# Fitting a nanobody to a UBC core domain

The starting design was a 115-residue nanobody that rested all three of its binding loops, the CDRs, against a patch of helices and loops on a eukaryotic UBC core domain-containing protein.

Target sequence: MILPWDGGTFKLTLQFTEDYPNKPPTVRFVSRMFHPNIYADGSICLDILQNQWSPIYDVAAILTSIQSLLCDPNPNSPANSEAARMFSENKREYNRRVREIVEQSWTAD

Starting nanobody: QLQLVESGGGLVQAGGSMRLSCAASRNVFGFEVGWHRQAPGKQRELVAKIFLRAAEYADSVKGRFTISRDNTKNTVYLQMNSLKVEDTAVYYCAARKLSTSEYYWGQGTQVTVSS

Predicted complex (target, then binder):
Amino acid sequence: MILPWDGGTFKLTLQFTEDYPNKPPTVRFVSRMFHPNIYADGSICLDILQNQWSPIYDVAAILTSIQSLLCDPNPNSPANSEAARMFSENKREYNRRVREIVEQSWTAD
Amino acid sequence: QLQLVESGGGLVQAGGSMRLSCAASRNVFGFEVGWHRQAPGKQRELVAKIFLRAAEYADSVKGRFTISRDNTKNTVYLQMNSLKVEDTAVYYCAARKLSTSEYYWGQGTQVTVSS
């Protein structure tokens, strides 16, 4: 199965506090996203950024976990109801919408 | 689905070494893989875990055990040195998908350390 997110270039911000690495940084997409677990404001519903954080996780671990989330949405943490419904009920249309987002990631607009 | 198969267990003398292997049925990208152990009548406990290059160890095994991974073989290893009788247990490979916190467990492999 072709991963619909392939080829996209997405900008995130990571905001670290003095409690890092005991607490996770705040991670937010700046780029427009369409994904069941990503809120409209770019924040991410991902448990390792919340209650499953470990102090041994570094930036590479965070980014890898987010990449995995893009490919395998978590049905138990819906943050975008339209994306979640489409993912579960019309995967073909979901993949089409994601490909549009990927293409948008390539342009200045 | 992810399947995990442990191997390498057996009988070893105290002070000896043993390497356990956990073969995954697919690439474990995005998974935190670890070893847990359970002695009879005791609770299962984390021994070591690894995600990418980051590894964490239980205090009882630090300096003696090393967890590593070979992504080309979809395999995670536990090198156990300076084994003690108290290391006797069934060792289980576990993988947790970090995006969903879903766990997958192997069947376990017995490690017996004789004095």
């Amino acid at each position: 199965m072709i991963l619909p997110w392939d080829g996209g270039t997405f900008k995130l911000t990571l905001q670290f506090t003095e409690d890092y690495p005991n607490k996770p940084p705040t991670v937010r997409f700046v780029s427009r996203m369409f994904h069941p677990n990503i809120y409209a404001d770019g924040s991410i519903c991902l448990d390792i950024l919340q209650n499953q954080w470990s102090p041994i996780y570094d930036v590479a671990a965070i980014l890898t976990s987010i990449q995995s989330l893009l490919c395998d949405p978590n049905p138990n943490s819906p943050a975008n109801s339209e994306a979640a419904r489409m993912f579960s009920e019309n995967k073909r249309e979901y993949n089409r919408r994601v490909r549009e987002i990927v293409e948008q990631s390539w342009t200045a607009d | 689905q992810l399947q995990l198969v442990e191997s390498g267990g057996g009988l070893v003398q105290a002070g000896g070494s043993m390497r356990l292997s956990c073969a995954a049925s697919r690439n474990v990208f995005g998974f935190e893989v670890g070893w847990h152990r359970q002695a009879p009548g005791k609770q299962r406990e984390l021994v070591a875990k690894i995600f990418l290059r980051a590894a964490e160890y239980a205090d009882s095994v630090k300096g003696r055990f090393t967890i590593s991974r070979d992504n080309t073989k979809n395999t995670v290893y536990l090198q156990m040195n300076s084994l003690k009788v108290e290391d006797t247990a069934v060792y289980y490979c576990a993988a947790r998908k970090l995006s969903t916190s879903e766990y997958y467990w192997g069947q376990g492999t017995q490690v017996t350390v004789s004095s």

Residues are numbered sequentially along each chain, without an antibody numbering scheme. In CDR1, F29 lay against the target's T64 and Q67, while E32 hydrogen-bonded to target Y57. CDR2 covered the target's I56 and Y57 and the helix carrying A60, A61 and T64. CDR3 stretched from target Y57 across to D47, D72 and N74, with the nanobody's K97 forming a salt bridge to D72.

Every structure and effect on binding here came from computation, not experiment. Each mutant was built on, and compared with, the best design so far, called the template.

## The contact faces of CDR2 and CDR3

A54N left the nanobody's predicted hold on the target about as it was. In CDR2, alanine had rested against target I56, whereas asparagine hydrogen-bonded to that residue's backbone and to target D58. The nanobody's L98 also picked up target Y57. The new bonds may only have repaid the cost of pulling polar groups out of water, and the template stayed unchanged.

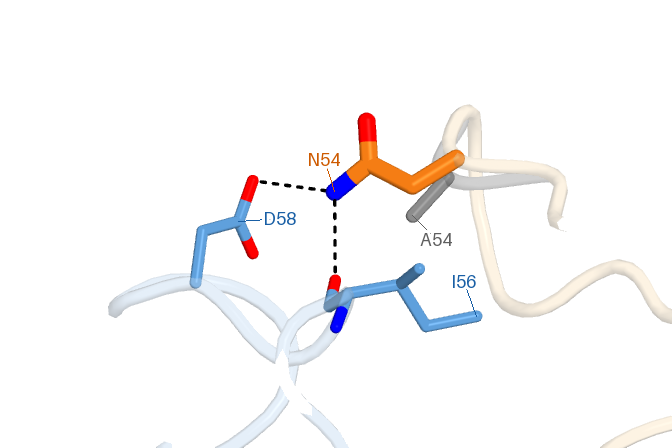
A54N beside target I56 and D58, with the old side chain in gray, the new one in orange and target residues in blue. These views use one predicted model apiece and draw its polar contacts as dashes; the text goes by what most predictions agree on, which may be fewer bonds.

With L98E, predicted affinity fell far below the template's. This CDR3 leucine had leaned on target I48, and with glutamate the nanobody could not be placed reliably. A charge was probably a poor substitute beside a hydrophobic side chain.

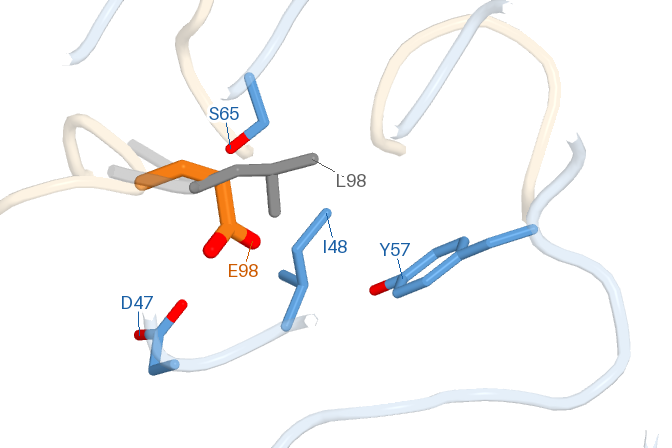
L98E with target D47, I48, Y57 and S65.

Computed affinity after S99V turned out much lower. Serine, next along CDR3, had nestled against S68 and L69 on a target helix, while the valine mutant had no dependable binding geometry. Valine branches close to the backbone and lacks a hydroxyl, so either crowding or lost polarity could have been responsible.

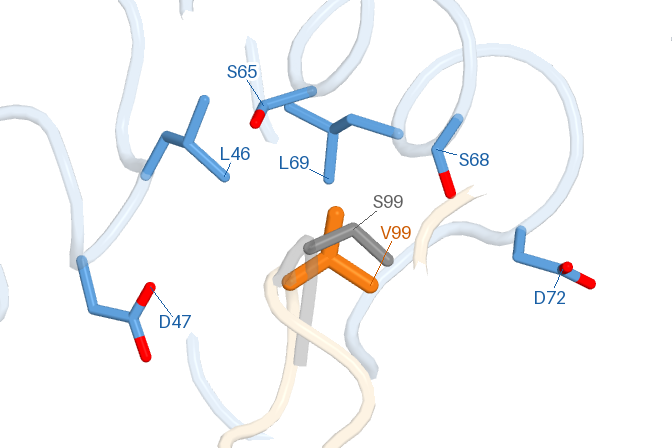
S99V among target L46, D47, S65, S68, L69 and D72.

In the F51Q mutant, modelled recognition of the target was far poorer. The CDR2 phenylalanine had covered target Y57, A61 and T64, and no convincing complex emerged with glutamine. A polar amide presumably made a poor partner for a patch built from an aromatic ring and methyl groups.

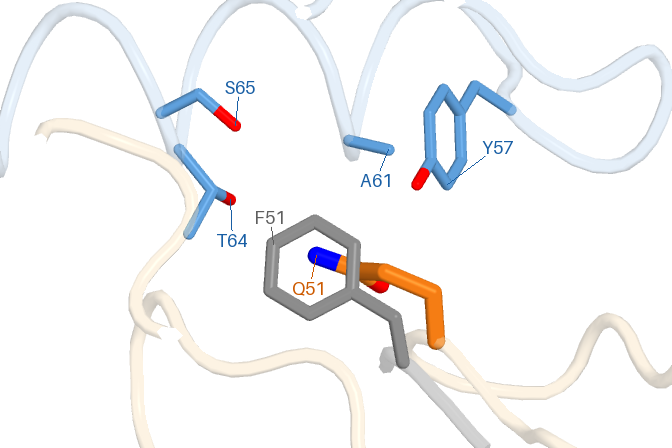
F51Q facing target Y57, A61, T64 and S65.

According to the model, A55I+S99I likely weakened binding a great deal. In CDR2, A55 had only grazed target I56, while the nanobody's S99 had sat against target S68 and L69. The mutant's position was uncertain. The earlier valine result cast suspicion on position 99, though the two mutations could not be separated.

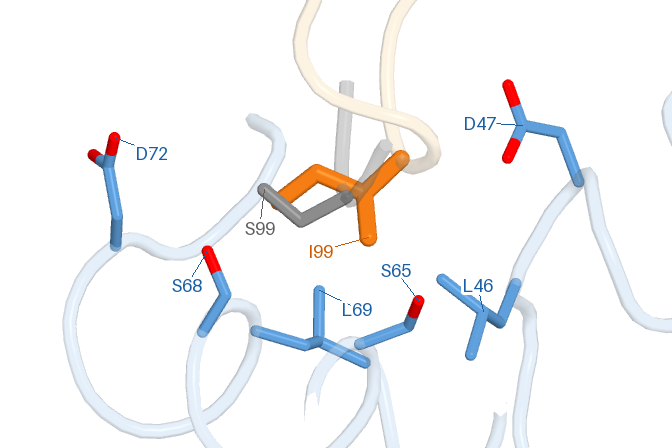
S99I among target L46, D47, S65, S68, L69 and D72.

L52T kept the computed grip roughly level with the template's. The CDR2 leucine had touched target A60 and A61, and threonine met A61 and T64 instead. Target S68 lost its contact with the nanobody's S99 and gained one with F29, while the S99 backbone hydrogen-bonded to target N74. The interface seemed able to adjust to a smaller, more polar residue here, but the mutation was not kept.

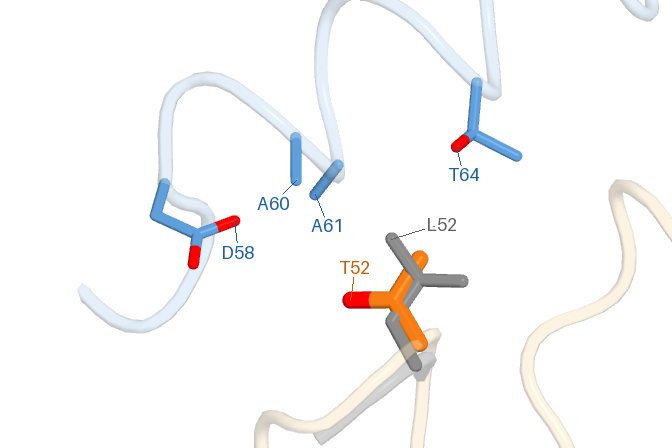
L52T near target D58, A60, A61 and T64.

For L98N, predicted affinity was sharply diminished. Replacing the leucine that had met target I48 again left the complex poorly defined. Because asparagine is neutral, charge alone could not explain both losses at this position, and a need for hydrophobic surface seemed more likely.

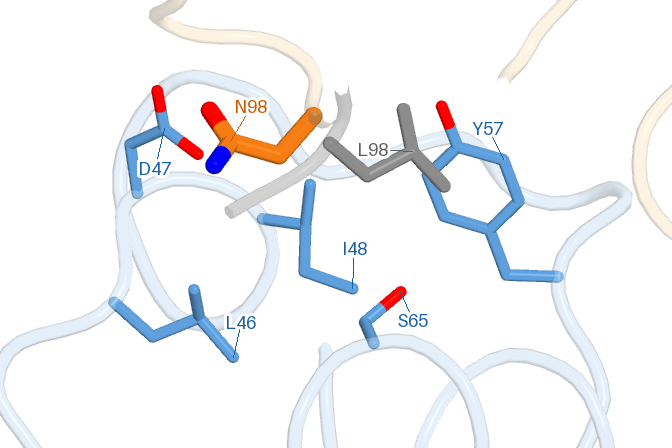
L98N laid onto the template's pose, with target L46, D47, I48, Y57 and S65.

Modelled affinity following S99R came out far lower. A long, charged side chain replaced the serine beside target S68 and L69, and no trustworthy arrangement resulted. The target's acidic D47 and D72 were nearby, but arginine may simply have been too large to take advantage of them. The starting design remained the template.

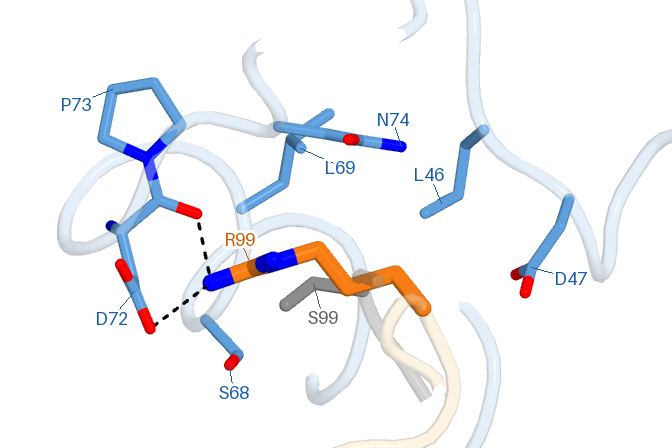
S99R with target D47, S68, L69, D72 and N74.

## CDR1 along the helix, CDR2 along the loop

In the G30Y mutant, predicted recognition of the target was better. Glycine in CDR1 had scarcely reached target T64 and S68, whereas tyrosine lay across T64, Q67 and S68. The nanobody's S99 also gained a hydrogen bond to target S68. A flat ring with a polar tip plausibly suited this polar stretch of helix, covering surface that glycine had left open. G30Y joined the template.

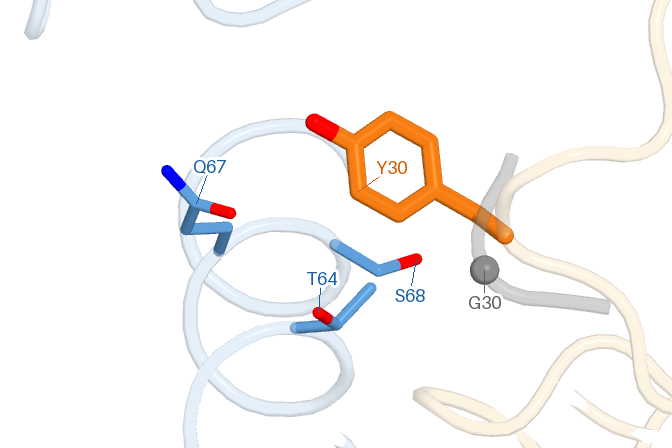
G30Y against target T64, Q67 and S68.

The model suggested that E56M+S99L greatly reduced binding. In CDR2, E56 had hydrogen-bonded to target S54 and touched I56, while the nanobody's S99 had bonded to target S68 and touched L69. Neither replacement offered the same polar groups, and the mutant's placement was unreliable. The loss fitted the pattern of larger residues at 99, although methionine may have contributed.

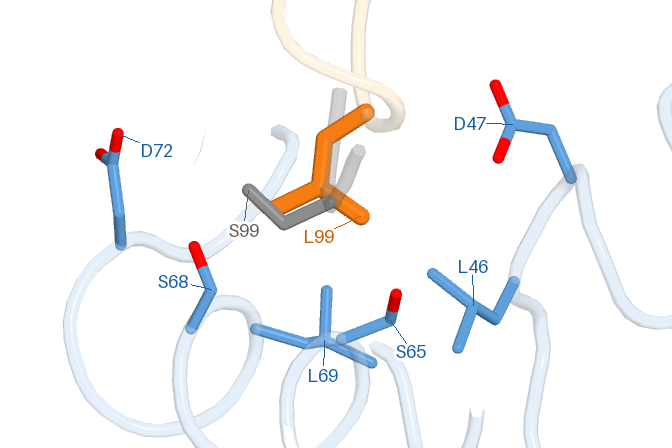
S99L among target L46, D47, S65, S68, L69 and D72.

V28I+Y30P loosened the predicted hold. The nanobody's V28 had made no consistent contact, but its Y30 had spanned target T64, Q67 and S68. With no clear structure for the mutant, the cause remained open: proline removed the ring and may have constrained CDR1, and isoleucine could have affected the loop too.

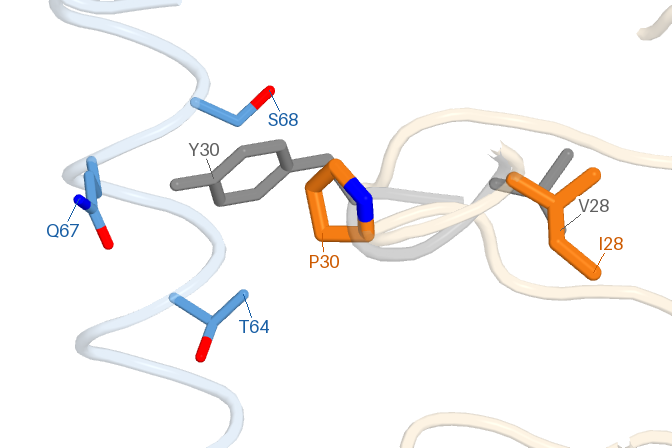
V28I+Y30P with target T64, Q67 and S68.

With Y30A, expected affinity dropped below the template's. Of the tyrosine's partners on the target helix, alanine only brushed T64, and the neighboring nanobody residue F29 lost its own contact with T64. A methyl group was apparently too short to stand in for the ring.

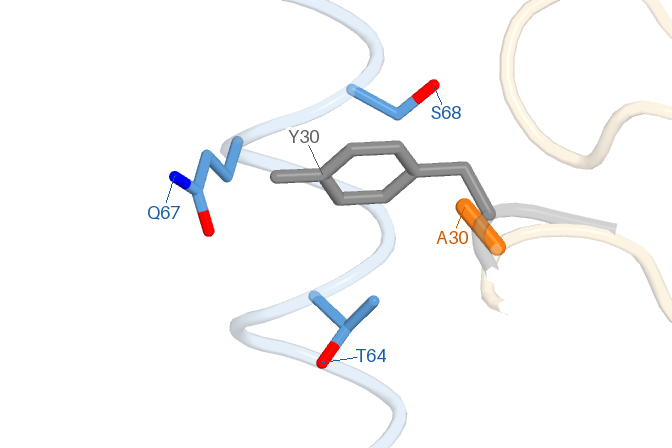
Y30A beside target T64, Q67 and S68.

Computed affinity after E56W was essentially unchanged. Tryptophan kept the contact with target I56 but gave up glutamate's hydrogen bond to target S54, while the nanobody's R96 came against target Q52. A broader nonpolar surface may have offset the missing bond. The template kept its glutamate.

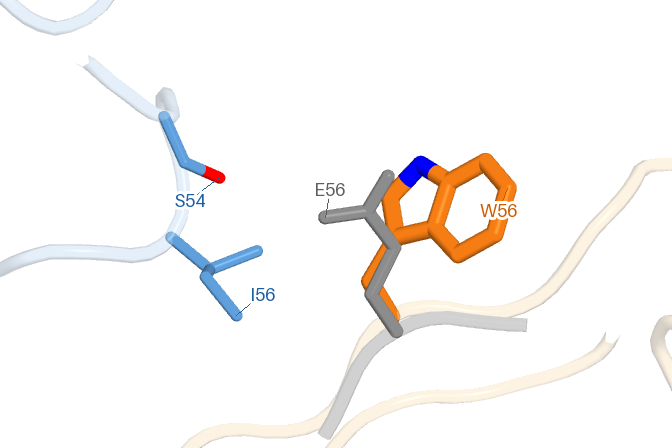
E56W next to target S54 and I56.

In the Y30L mutant, modelled recognition was much poorer. Where tyrosine had covered target T64, Q67 and S68, leucine gave no well-defined complex. Hydrophobic bulk alone therefore seemed insufficient, and a branched side chain may have fitted the polar surface badly. The contacts did not explain why leucine cost more than alanine.

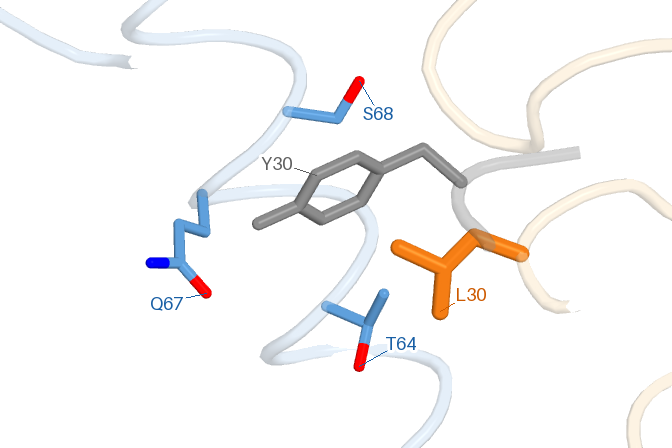
Y30L beside target T64, Q67 and S68.

## Around the target's I56 and Y57

By the model's account, F51L likely enhanced binding by a wide margin. Leucine retained phenylalanine's contacts with target Y57 and A61 but no longer reached T64. Elsewhere, the nanobody's L52 lost contact with target A61, and its S99 traded the hydrogen bond to target S68 for one to the backbone of D72.

Taken with the glutamine result, this suggested that position 51 needed to be hydrophobic but was better served by something smaller than a ring. Leucine may have let the surrounding loops settle more comfortably, though the contacts alone did not account for the size of the gain. The template now carried G30Y+F51L.

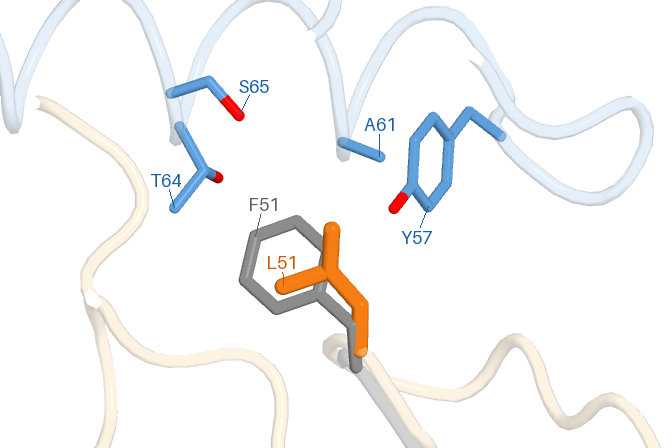
F51L facing target Y57, A61, T64 and S65.

R96T left the predicted grip far looser. Arginine had reached from CDR3 to hydrogen-bond with target Y57, and the threonine mutant could not be positioned with any certainty. Threonine can form hydrogen bonds too, but it was probably too short to cross that gap, and it also removed a positive charge.

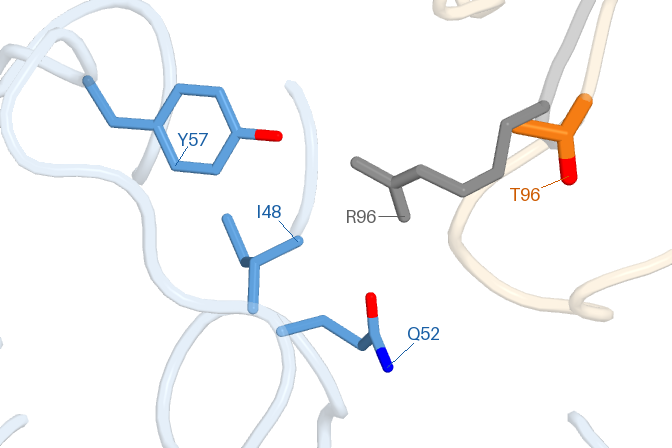
R96T with target I48, Q52 and Y57.

For Y30A+A54G, computed affinity was greatly diminished. Alanine at 30 only skimmed target T64 and S68, where tyrosine had lain across the helix, and glycine at 54 kept little of the contact with target I56. The nanobody's L52 also gained target A61 and lost T64. Trimming both loops probably left too little surface in contact. Y30A had already hurt on an earlier template, so the share due to A54G was unclear.

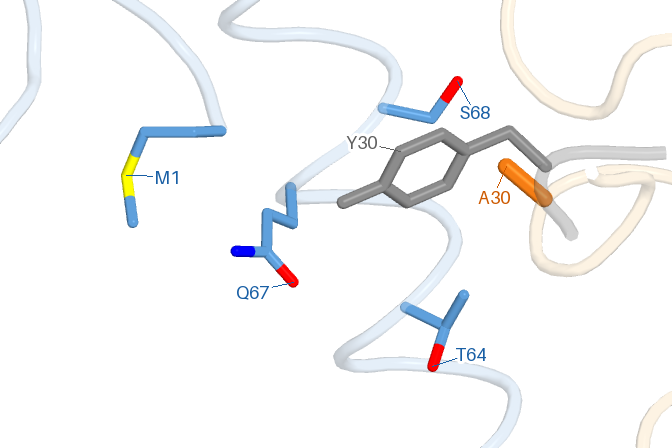
Y30A with target M1, T64, Q67 and S68.

Predicted affinity following A54N+E56W turned out higher. Asparagine again replaced alanine's simple contact with hydrogen bonds to the target's I56 backbone and D58. Tryptophan rested on target I56, without glutamate's bond to S54. This time the nanobody's K49 bonded to target S54 and touched I56, and its L52 regained target A61.

Each mutation had been roughly neutral alone, but on earlier templates that lacked F51L. They may have cooperated, with K49 taking over the vacated hydrogen bond, or the changed template may have made one of them useful. Both were carried forward.

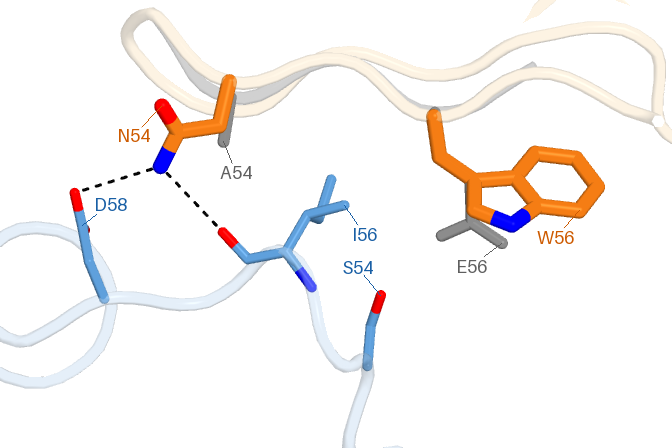
A54N+E56W around target S54, I56 and D58.

## The interface as a whole

The best design was G30Y+F51L+A54N+E56W, with a confidently modelled interface and far better predicted binding than the starting nanobody.

Its sequence: QLQLVESGGGLVQAGGSMRLSCAASRNVFYFEVGWHRQAPGKQRELVAKILLRNAWYADSVKGRFTISRDNTKNTVYLQMNSLKVEDTAVYYCAARKLSTSEYYWGQGTQVTVSS

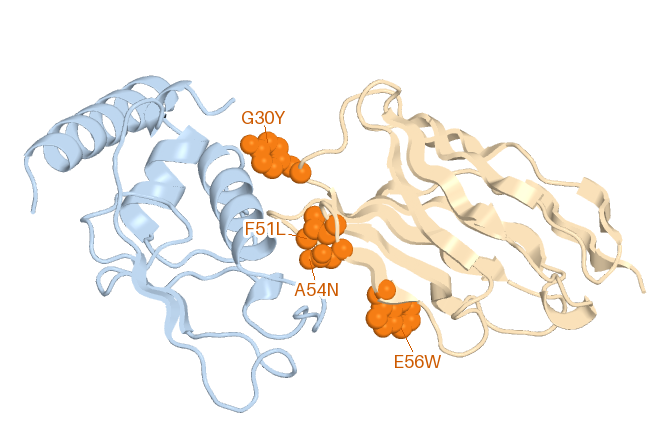
The whole final complex, with the target in pale blue, the nanobody in pale orange and side chains that differ from the start as orange spheres.

Along the target helix, the predictions favored tyrosine at nanobody position 30, where it covered target T64, Q67 and S68 and, in the best design, hydrogen-bonded to Q67. Glycine, alanine and leucine all did worse, as did a pair of mutations that included proline. At nanobody position 51, facing target Y57 and A61, they favored a medium-sized hydrophobic side chain: leucine far outranked phenylalanine, which far outranked glutamine. The neighboring position 52 was more forgiving and tolerated threonine.

Around the target's I56 loop, the preferred arrangement paired the nanobody's hydrogen-bonding N54 with the broad ring of W56, supported by K49. Target Y57 was held by hydrogen bonds from the nanobody's E32, which was never varied, and R96, where the long arginine was strongly preferred to threonine.

In the rest of CDR3, the predictions favored keeping hydrophobic L98, which ended up against target S65, and small, polar S99, tucked beside target S68, L69 and D72. The nanobody's K97, T100 and S101 retained their contacts with target D72, N74 and D47, respectively, but went untested. The clearest things to avoid on the nanobody were polar replacements at 51 or 98, extra bulk at 99, a short side chain at 96 and loss of the tyrosine at 30.